# A minibinder at the strand edge and helices of pyridoxine 5'-phosphate synthase

The surface covered by this binder combined a β-strand, the helices beside it and a few nearby loop residues. It belonged to pyridoxine 5'-phosphate synthase from Pseudomonadota, an enzyme of vitamin B6 biosynthesis, and the sequence used may represent just one domain.

Target sequence: MIEKLKSLGCRVSLFMDPDPSQIERIPALGADRIELYTESYARAHERGEFDAVLAQFQEAAAAATASGLGINAGHDLNLNNLRDFRIPNLLEVSIGHAFTIDALRWGIPDTVRRYLETLSAL

Starting binder, 64 residues: GSPRVNAFRVPPGAIELTATFRRDEDDPDLVYITLRYLDEDGEPVELRAEPRLDDPVVEFELVQ

Predicted complex (target, then binder):
Amino acid sequence: MIEKLKSLGCRVSLFMDPDPSQIERIPALGADRIELYTESYARAHERGEFDAVLAQFQEAAAAATASGLGINAGHDLNLNNLRDFRIPNLLEVSIGHAFTIDALRWGIPDTVRRYLETLSAL
Amino acid sequence: GSPRVNAFRVPPGAIELTATFRRDEDDPDLVYITLRYLDEDGEPVELRAEPRLDDPVVEFELVQ
């Protein structure tokens, strides 16, 4: 299946929890990217004790990078927690509910600027 | 340097805005932005911009 999608020009991403052992198996499946599900990081960040969870994501990102995979991340990311989400080879982030709330507060142009500034500082 | 963004409106009925920010794999100053929401009739709207961080003008274009 994955090889057929790639032959049609599709980029293939698999949603993964931050588990290095599962990520190391992904290249054999033919995928190009992983998407790390970041809810656990977002919850830990809210509690103010996120070092251990961040380390899990950093280990997963290192495994993905060593396996030749690109890294996307999403779920419950926002301007505050994204600032601390320093993992290697992060190519893409998706922001949902938080972007809507921020856009209602500051408008879309200013919200986009804030996200770009945050990402640039990583 | 803060990025400059062109003005545009979120329709009064739009309640679920999502944004995707993707860096180019080869050019670290190039960012692909996609904004998605549903318009007043429930139809999907997609806006795209390709700003450069070293020349931060953000101009969105409607995909449809």
């Amino acid at each position: 299946m994955i090889e057929k999608l790639k032959s049609l020009g599709c980029r293939v991403s698999l949603f993964m929890d931050p588990d290095p052992s599962q990520i190391e198996r992904i290249p054999a499946l033919g995928a190009d990217r992983i998407e790390l599900y970041t809810e656990s990081y977002a919850r830990a960040h809210e509690r103010g004790e996120f070092d251990a969870v961040l380390a899990q994501f950093q280990e997963a990102a290192a495994a993905a990078t060593a396996s030749g995979l690109g890294i996307n991340a999403g779920h419950d990311l926002n301007l505050n927690n994204l600032r601390d989400f320093r993992i290697p080879n992060l190519l893409e982030v998706s922001i949902g509910h938080a972007f809507t709330i921020d856009a209602l507060r500051w408008g879309i142009p200013d919200t986009v600027r804030r996200y770009l500034e945050t990402l640039s500082a990583l | 340097g803060s990025p400059r963004v062109n003005a545009f409106r979120v329709p009064p009925g739009a309640i679920e805005l999502t944004a995707t920010f993707r860096r180019d794999e080869d050019d670290p100053d190039l960012v692909y932005i996609t904004l998605r929401y549903l318009d007043e009739d429930g139809e999907p709207v997609e806006l795209r911009a390709e700003p450069r961080l070293d020349d931060p003008v953000v101009e969105f274009e409607l995909v449809q």

Every structure and every effect on binding described here came from computation, not from experiment.

In the starting model, the binder's second strand ran alongside target residues Leu91 to Ile95. Its loops and other strands faced a largely nonpolar helical patch that included target Phe99, Ile108, Val112 and Leu116. Each candidate was made from the baseline, meaning the best design up to that point, and was compared with it.

## The binder's N-terminal region and paired strands

A7V left predicted binding essentially unchanged. Binder Ala7, in a loop, had only grazed target Pro109, and the larger valine found no consistent partner. Elsewhere, binder Leu53 lost contact with target Leu116. The added nonpolar surface apparently went unused, and the starting design remained the baseline.

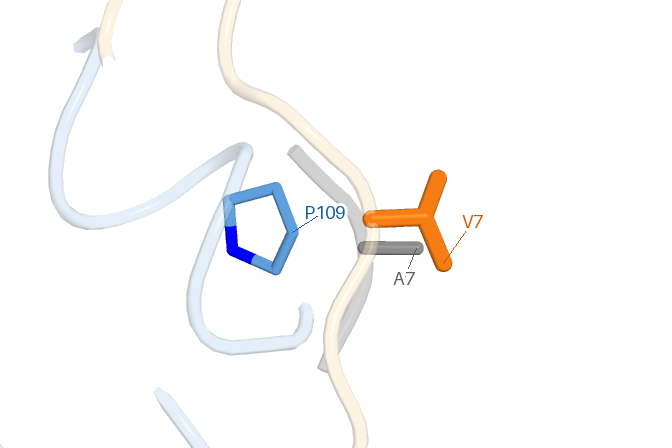
A7V is shown near target Pro109, with the old side chain in gray, the new one in orange and target residues in blue. These views use one predicted model apiece and draw its polar contacts as dashes; some don't hold up in repeat predictions, and the text doesn't count them.

The paired substitution P3Q/L35I improved predicted binding. Binder Pro3, in the first strand, had rested against target Arg113, Leu116 and Glu117, whereas glutamine made no lasting contact. In the third strand, Ile35 met target Phe99 just as leucine had. Binder Val10 gained contact with target Ala103, and binder Phe60 with target Ile108, while binder Arg23 lost a hydrogen bond to the backbone of target Leu119. The binder may have settled differently against the helices, but neither substitution could be credited alone. Both entered the baseline.

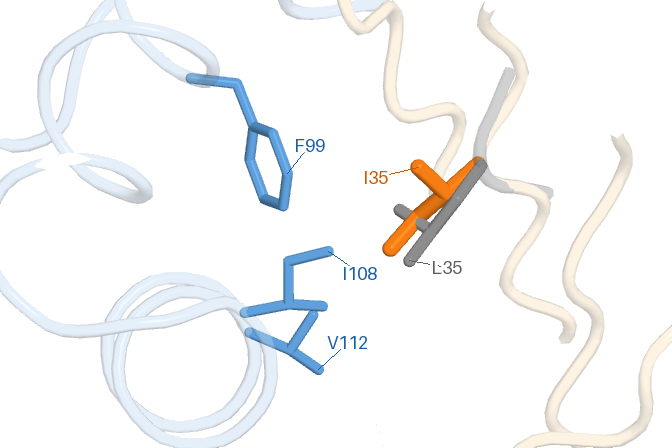
L35I is shown with target Phe99, Ile108 and Val112.

A19P was predicted to destabilize the complex severely. Binder Ala19, in the second strand, had formed a backbone hydrogen bond with target Ile95 and touched target Phe99. With proline there, the binder could not be placed reliably on the target. Proline lacks an amide hydrogen and restricts the backbone, so it probably disrupted the pairing between the strands. Alanine was retained.

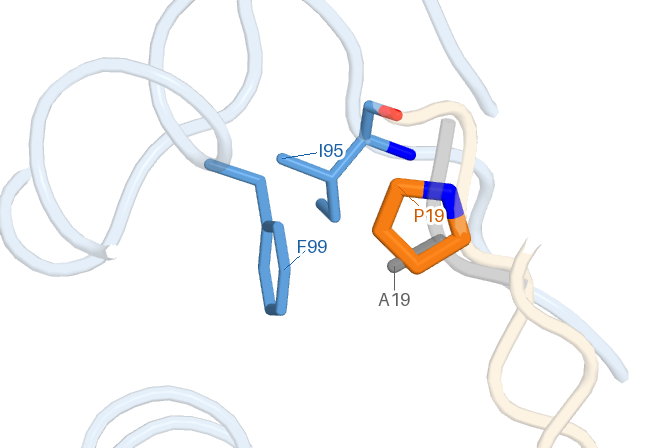
A19P is shown with target Ile95 and Phe99.

## The loop facing target Ile108

A7V, now made on the P3Q/L35I background, ranked better than the baseline. Where binder Ala7 had merely brushed target Pro109, valine nestled against target Ile108, a suitable partner for a branched nonpolar side chain. The earlier substitutions may have positioned the loop to allow this contact, a reminder that the same change can behave differently in different backgrounds. Val7 was carried forward.

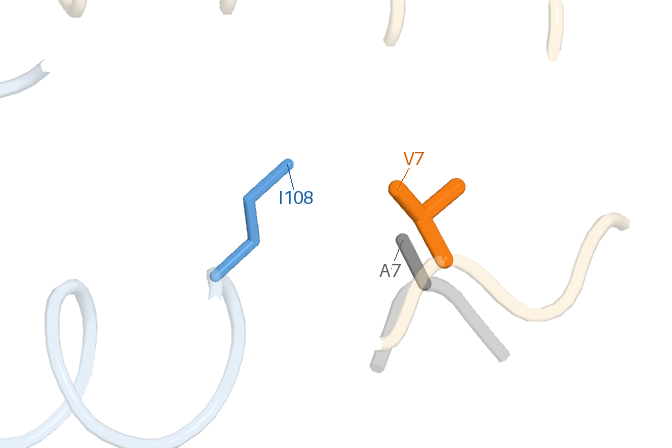
A7V is shown beside target Ile108.

With F8D, predicted binding was improved. In the baseline, binder Phe8 had formed a backbone-to-backbone hydrogen bond with target Ile108, and aspartate preserved it. Neighboring binder Arg9 gained a hydrogen bond to the backbone of target Leu104. The aromatic ring thus seemed dispensable, and a small polar residue may have favored a loop shape that presented Arg9 to the target. Asp8 joined the baseline.

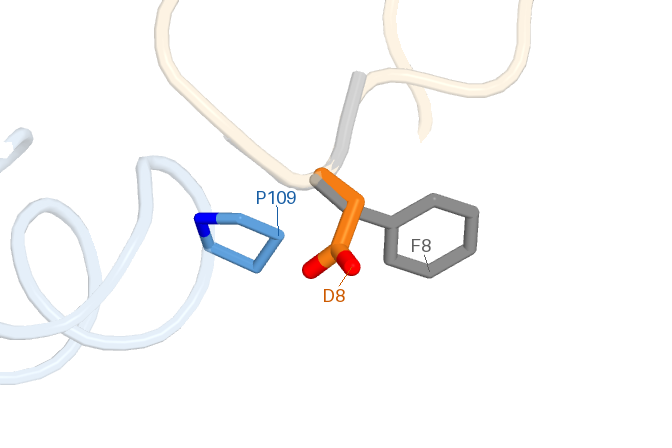
F8D is shown near target Pro109.

L17F was predicted to weaken binding. Binder Leu17, in the loop leading into the second strand, had lain against target Phe99 and Ile108 and hydrogen-bonded through its backbone to target Thr100. Phenylalanine kept these interactions and also pressed against Thr100. However, the hydrogen bonds from binder Asp8 to target Ile108 and from binder Arg9 to target Leu104 disappeared. The bulkier ring may have displaced that part of the loop, and leucine stayed.

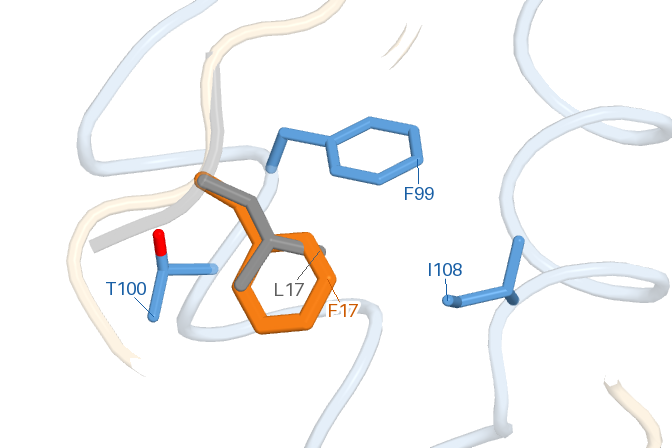
L17F is shown among target Phe99, Thr100 and Ile108.

## The second strand and its flanking loops

The E16I/A19L candidate scored below the baseline. Binder Glu16 had touched target His97 and hydrogen-bonded to its backbone. Isoleucine instead lay against target Phe99 and Thr100, with a backbone hydrogen bond to the latter. Binder Leu19 kept alanine's interactions with target Ile95 and Phe99 and also reached target Tyr115.

These gains came with losses: binder Leu17 parted from target Ile108, binder Phe21 from target Ile95, and binder Pro51 from target Leu116. Crowding by Leu19 and loss of the polar contact at position 16 were both plausible causes, which this candidate could not separate. Neither substitution was kept.

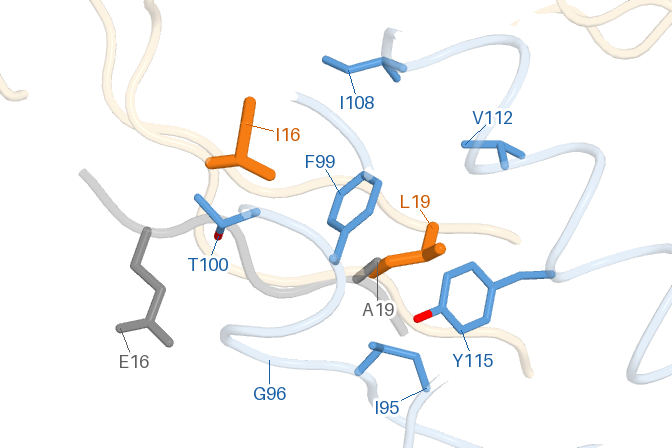
E16I/A19L is shown with target Ile95, Phe99, Thr100 and Tyr115 among the surrounding residues.

Reversing a charge with R22E made no appreciable difference to predicted binding. Binder Arg22, on the second strand, had formed a salt bridge with target Glu92 while sitting near the positive charge of target Arg33. Glutamate still touched Glu92 but swapped the electrostatic roles, pairing with Arg33 and facing a like charge in Glu92. Either residue met both attraction and repulsion, which probably explained the tie. The baseline kept arginine.

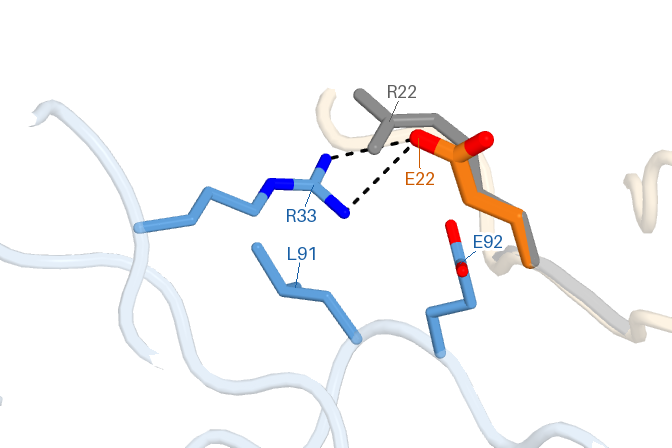
R22E is shown with target Arg33, Leu91 and Glu92.

F21W reduced predicted binding. Binder Phe21 had formed a backbone hydrogen bond with target Val93, while its ring sat among target Val93, Ile95, Val112, Tyr115, Leu116 and Leu119. Tryptophan preserved the hydrogen bond and reached target Phe99, but no longer fitted against Val93, Val112 or Leu116. Binder Arg9 also lost its bond to target Leu104, and binder Leu17 its contact with target Ile108. The larger indole seemed a poor match for this nonpolar pocket and was not adopted.

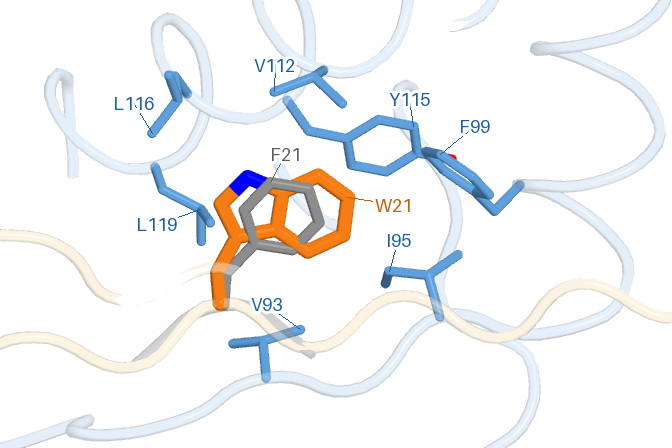
F21W is shown with target Val93, Ile95, Phe99, Val112, Tyr115, Leu116 and Leu119.

The loop substitution R9Q ranked about level with the baseline. Binder Arg9 had hydrogen-bonded to the backbone of target Leu104, whereas glutamine only skimmed target Ala103, Gly107 and Ile108. Binder Leu17 and Phe60 lost contact with target Ile108, as did binder Pro51 with target Leu116. The contacts did not explain why these losses cost so little, and the result cautioned against crediting the earlier F8D gain to the Arg9 bond alone. Arginine remained.

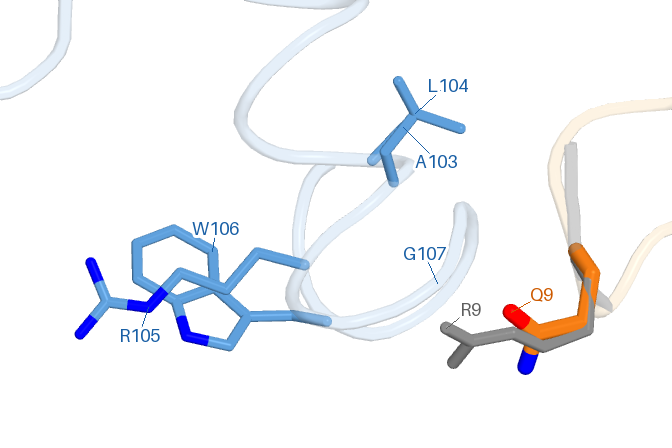
R9Q is shown beside target Ala103, Leu104, Arg105, Trp106 and Gly107.

F21Y scored far below the baseline. Like phenylalanine, binder Tyr21 kept the backbone bond to target Val93 and touched Val93, Tyr115, Leu116 and Leu119. It lost target Ile95 and Val112, although binder Thr18 gained contact with target Gly96. A hydroxyl is costly to bury without a hydrogen-bonding partner, which may explain why such a small addition mattered so much. Tyrosine and tryptophan both lost Val112, suggesting that the pocket was closely matched to phenylalanine, which was retained.

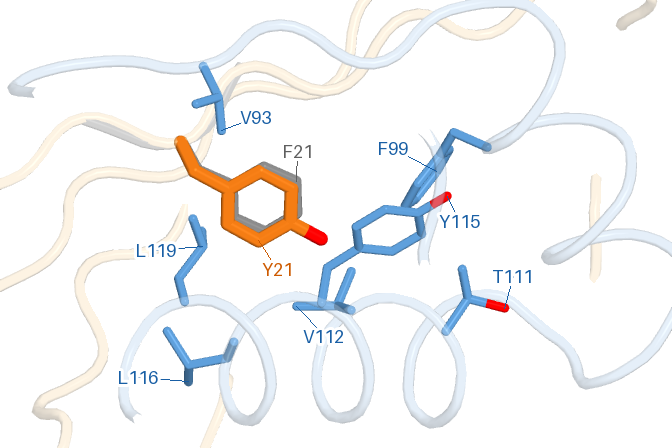
F21Y is shown with nearby target residues including Val93, Phe99, Val112, Tyr115, Leu116 and Leu119.

Predicted binding was about the same after E25D. Binder Glu25, in the loop following the second strand, had formed a salt bridge with target Arg33, which the shorter aspartate scarcely reached. Ion pairs at the edge of an interface compete with water, so this one may have contributed little. The baseline did not change.

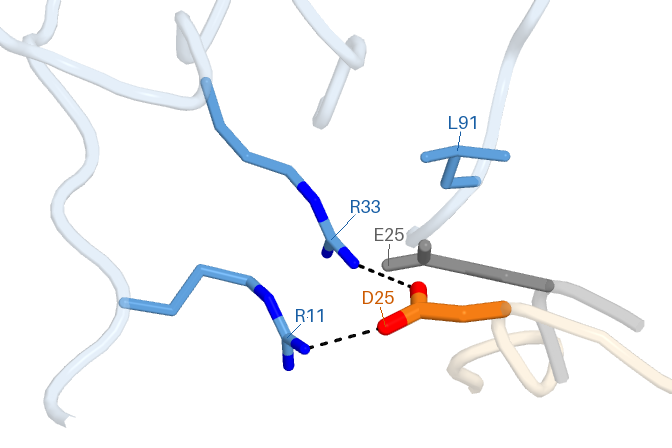
E25D is shown with target Arg11, Arg33 and Leu91.

R22N/I35V was predicted to weaken binding greatly. Binder Asn22 stayed against target Glu92 but replaced arginine's salt bridge with a hydrogen bond, and it carried no charge to repel target Arg33. Binder Val35 still touched target Phe99, as isoleucine had. Binder Thr18 and Arg23 gained contacts with target Gly96 and Leu91, respectively, while binder Asp8 and Arg9 lost their hydrogen bonds to target Ile108 and Leu104.

Asparagine is generally less comfortable in a strand than arginine or glutamate, and the smaller valine may have given the loop less support. Either could have contributed, and both were discarded.

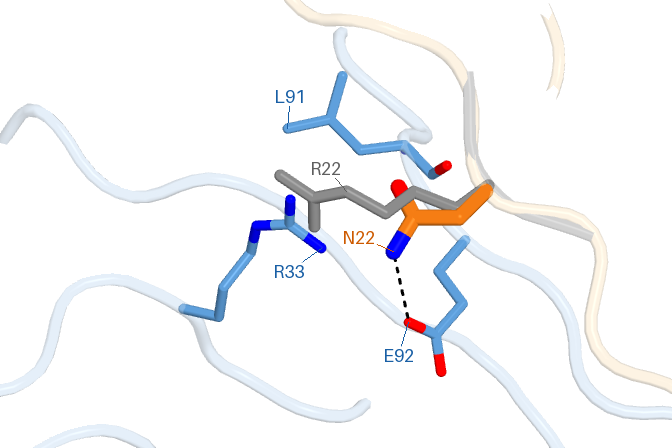
R22N is shown with target Arg33, Leu91 and Glu92.

T18N neither strengthened nor weakened predicted binding noticeably. Both threonine and asparagine, on the binder's second strand, lay only at the fringe of target Ile95 and Gly96. Binder Arg23 regained its hydrogen bond to the backbone of target Leu119, without evident benefit. The side chain at position 18 appeared to matter little to the interface, and threonine stayed.

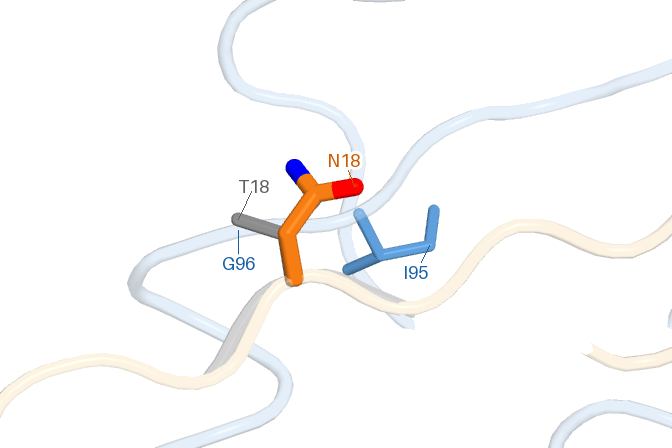
T18N is shown next to target Ile95 and Gly96.

## Side chains facing the target helices

I33V was predicted to stabilize the complex. Binder Ile33, on the third strand, had leaned against target Leu116, whereas valine met target Val112. Removing a methylene group preserved the nonpolar, β-branched character that suits a strand and may have let the sheet sit more comfortably against the helix. Val33 became part of the baseline.

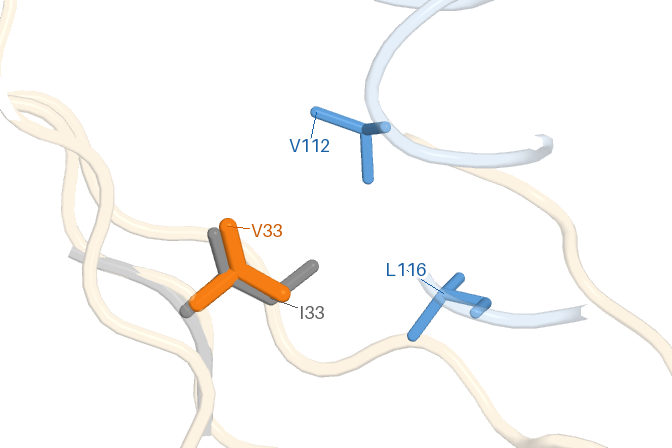
I33V is shown with target Val112 and Leu116.

L17F, made on the baseline containing Val33, ranked worse. As before, phenylalanine kept binder Leu17's contacts with target Phe99 and Ile108 and its backbone bond to Thr100, while adding nonbonded contact with Thr100. Binder Val7 now reached target Pro109, and binder Phe60 reached target Pro109 and Val112. Yet the backbone bond between binder Asp8 and target Ile108 was lost again, suggesting that the ring disturbed the loop in both backgrounds. Leucine was kept.

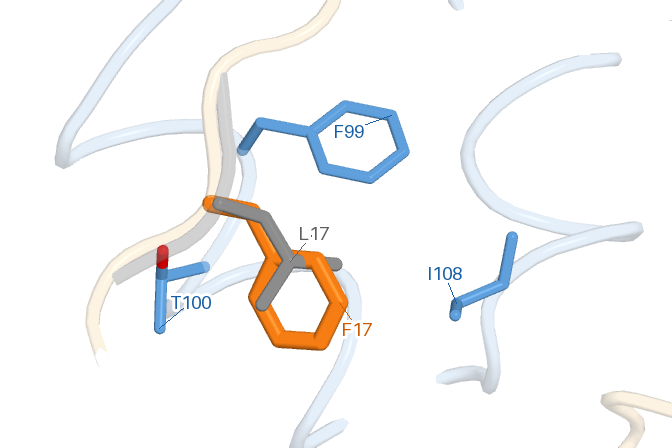
L17F is shown with target Phe99, Thr100 and Ile108.

## The interface as a whole

The best design was the I33V candidate, carrying P3Q/A7V/F8D/I33V/L35I relative to the start. It ranked far better than the starting design, and its interface was predicted with confidence.

Final binder: GSQRVNVDRVPPGAIELTATFRRDEDDPDLVYVTIRYLDEDGEPVELRAEPRLDDPVVEFELVQ

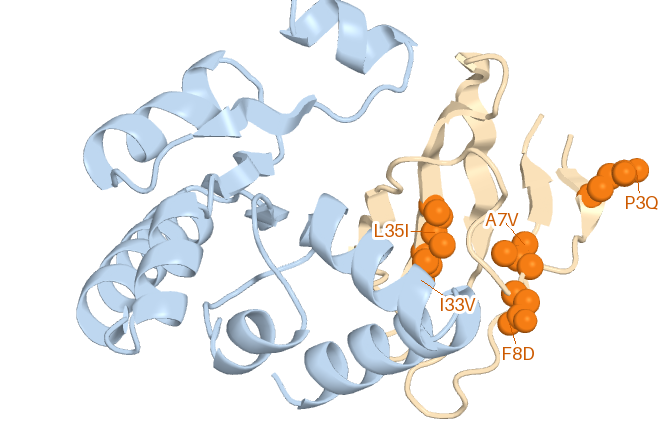
The whole final complex is shown with the target in pale blue, the binder in pale orange and the side chains that differ from the start as orange spheres.

The predictions favored a binder that paired its backbone with the target strand, through binder Ala19, Phe21 and Arg23 opposite target Ile95, Val93 and Leu91. Position 21 called for phenylalanine in the nonpolar pocket, with tryptophan and especially tyrosine to be avoided. Position 19 was best served by alanine: proline was strongly disfavored, and leucine fared worse in the one pairing tested.

Against the target helices, the models favored modest aliphatic side chains: binder Val7 at Ile108, Leu17 at Phe99 and Ile108, Val33 at Val112, and Ile35 at Phe99, though Ile35 was never tested alone. They preferred aspartate to phenylalanine at binder position 8, whose backbone bond to target Ile108 seemed worth protecting from a bulky ring at position 17. Binder positions 9, 18, 22 and 25 tolerated the single polar substitutions tried, but R22N/I35V was a combination to avoid. Overall, predicted binding to this target rewarded intact backbone pairing and well-fitted nonpolar side chains more than added bulk or peripheral salt bridges.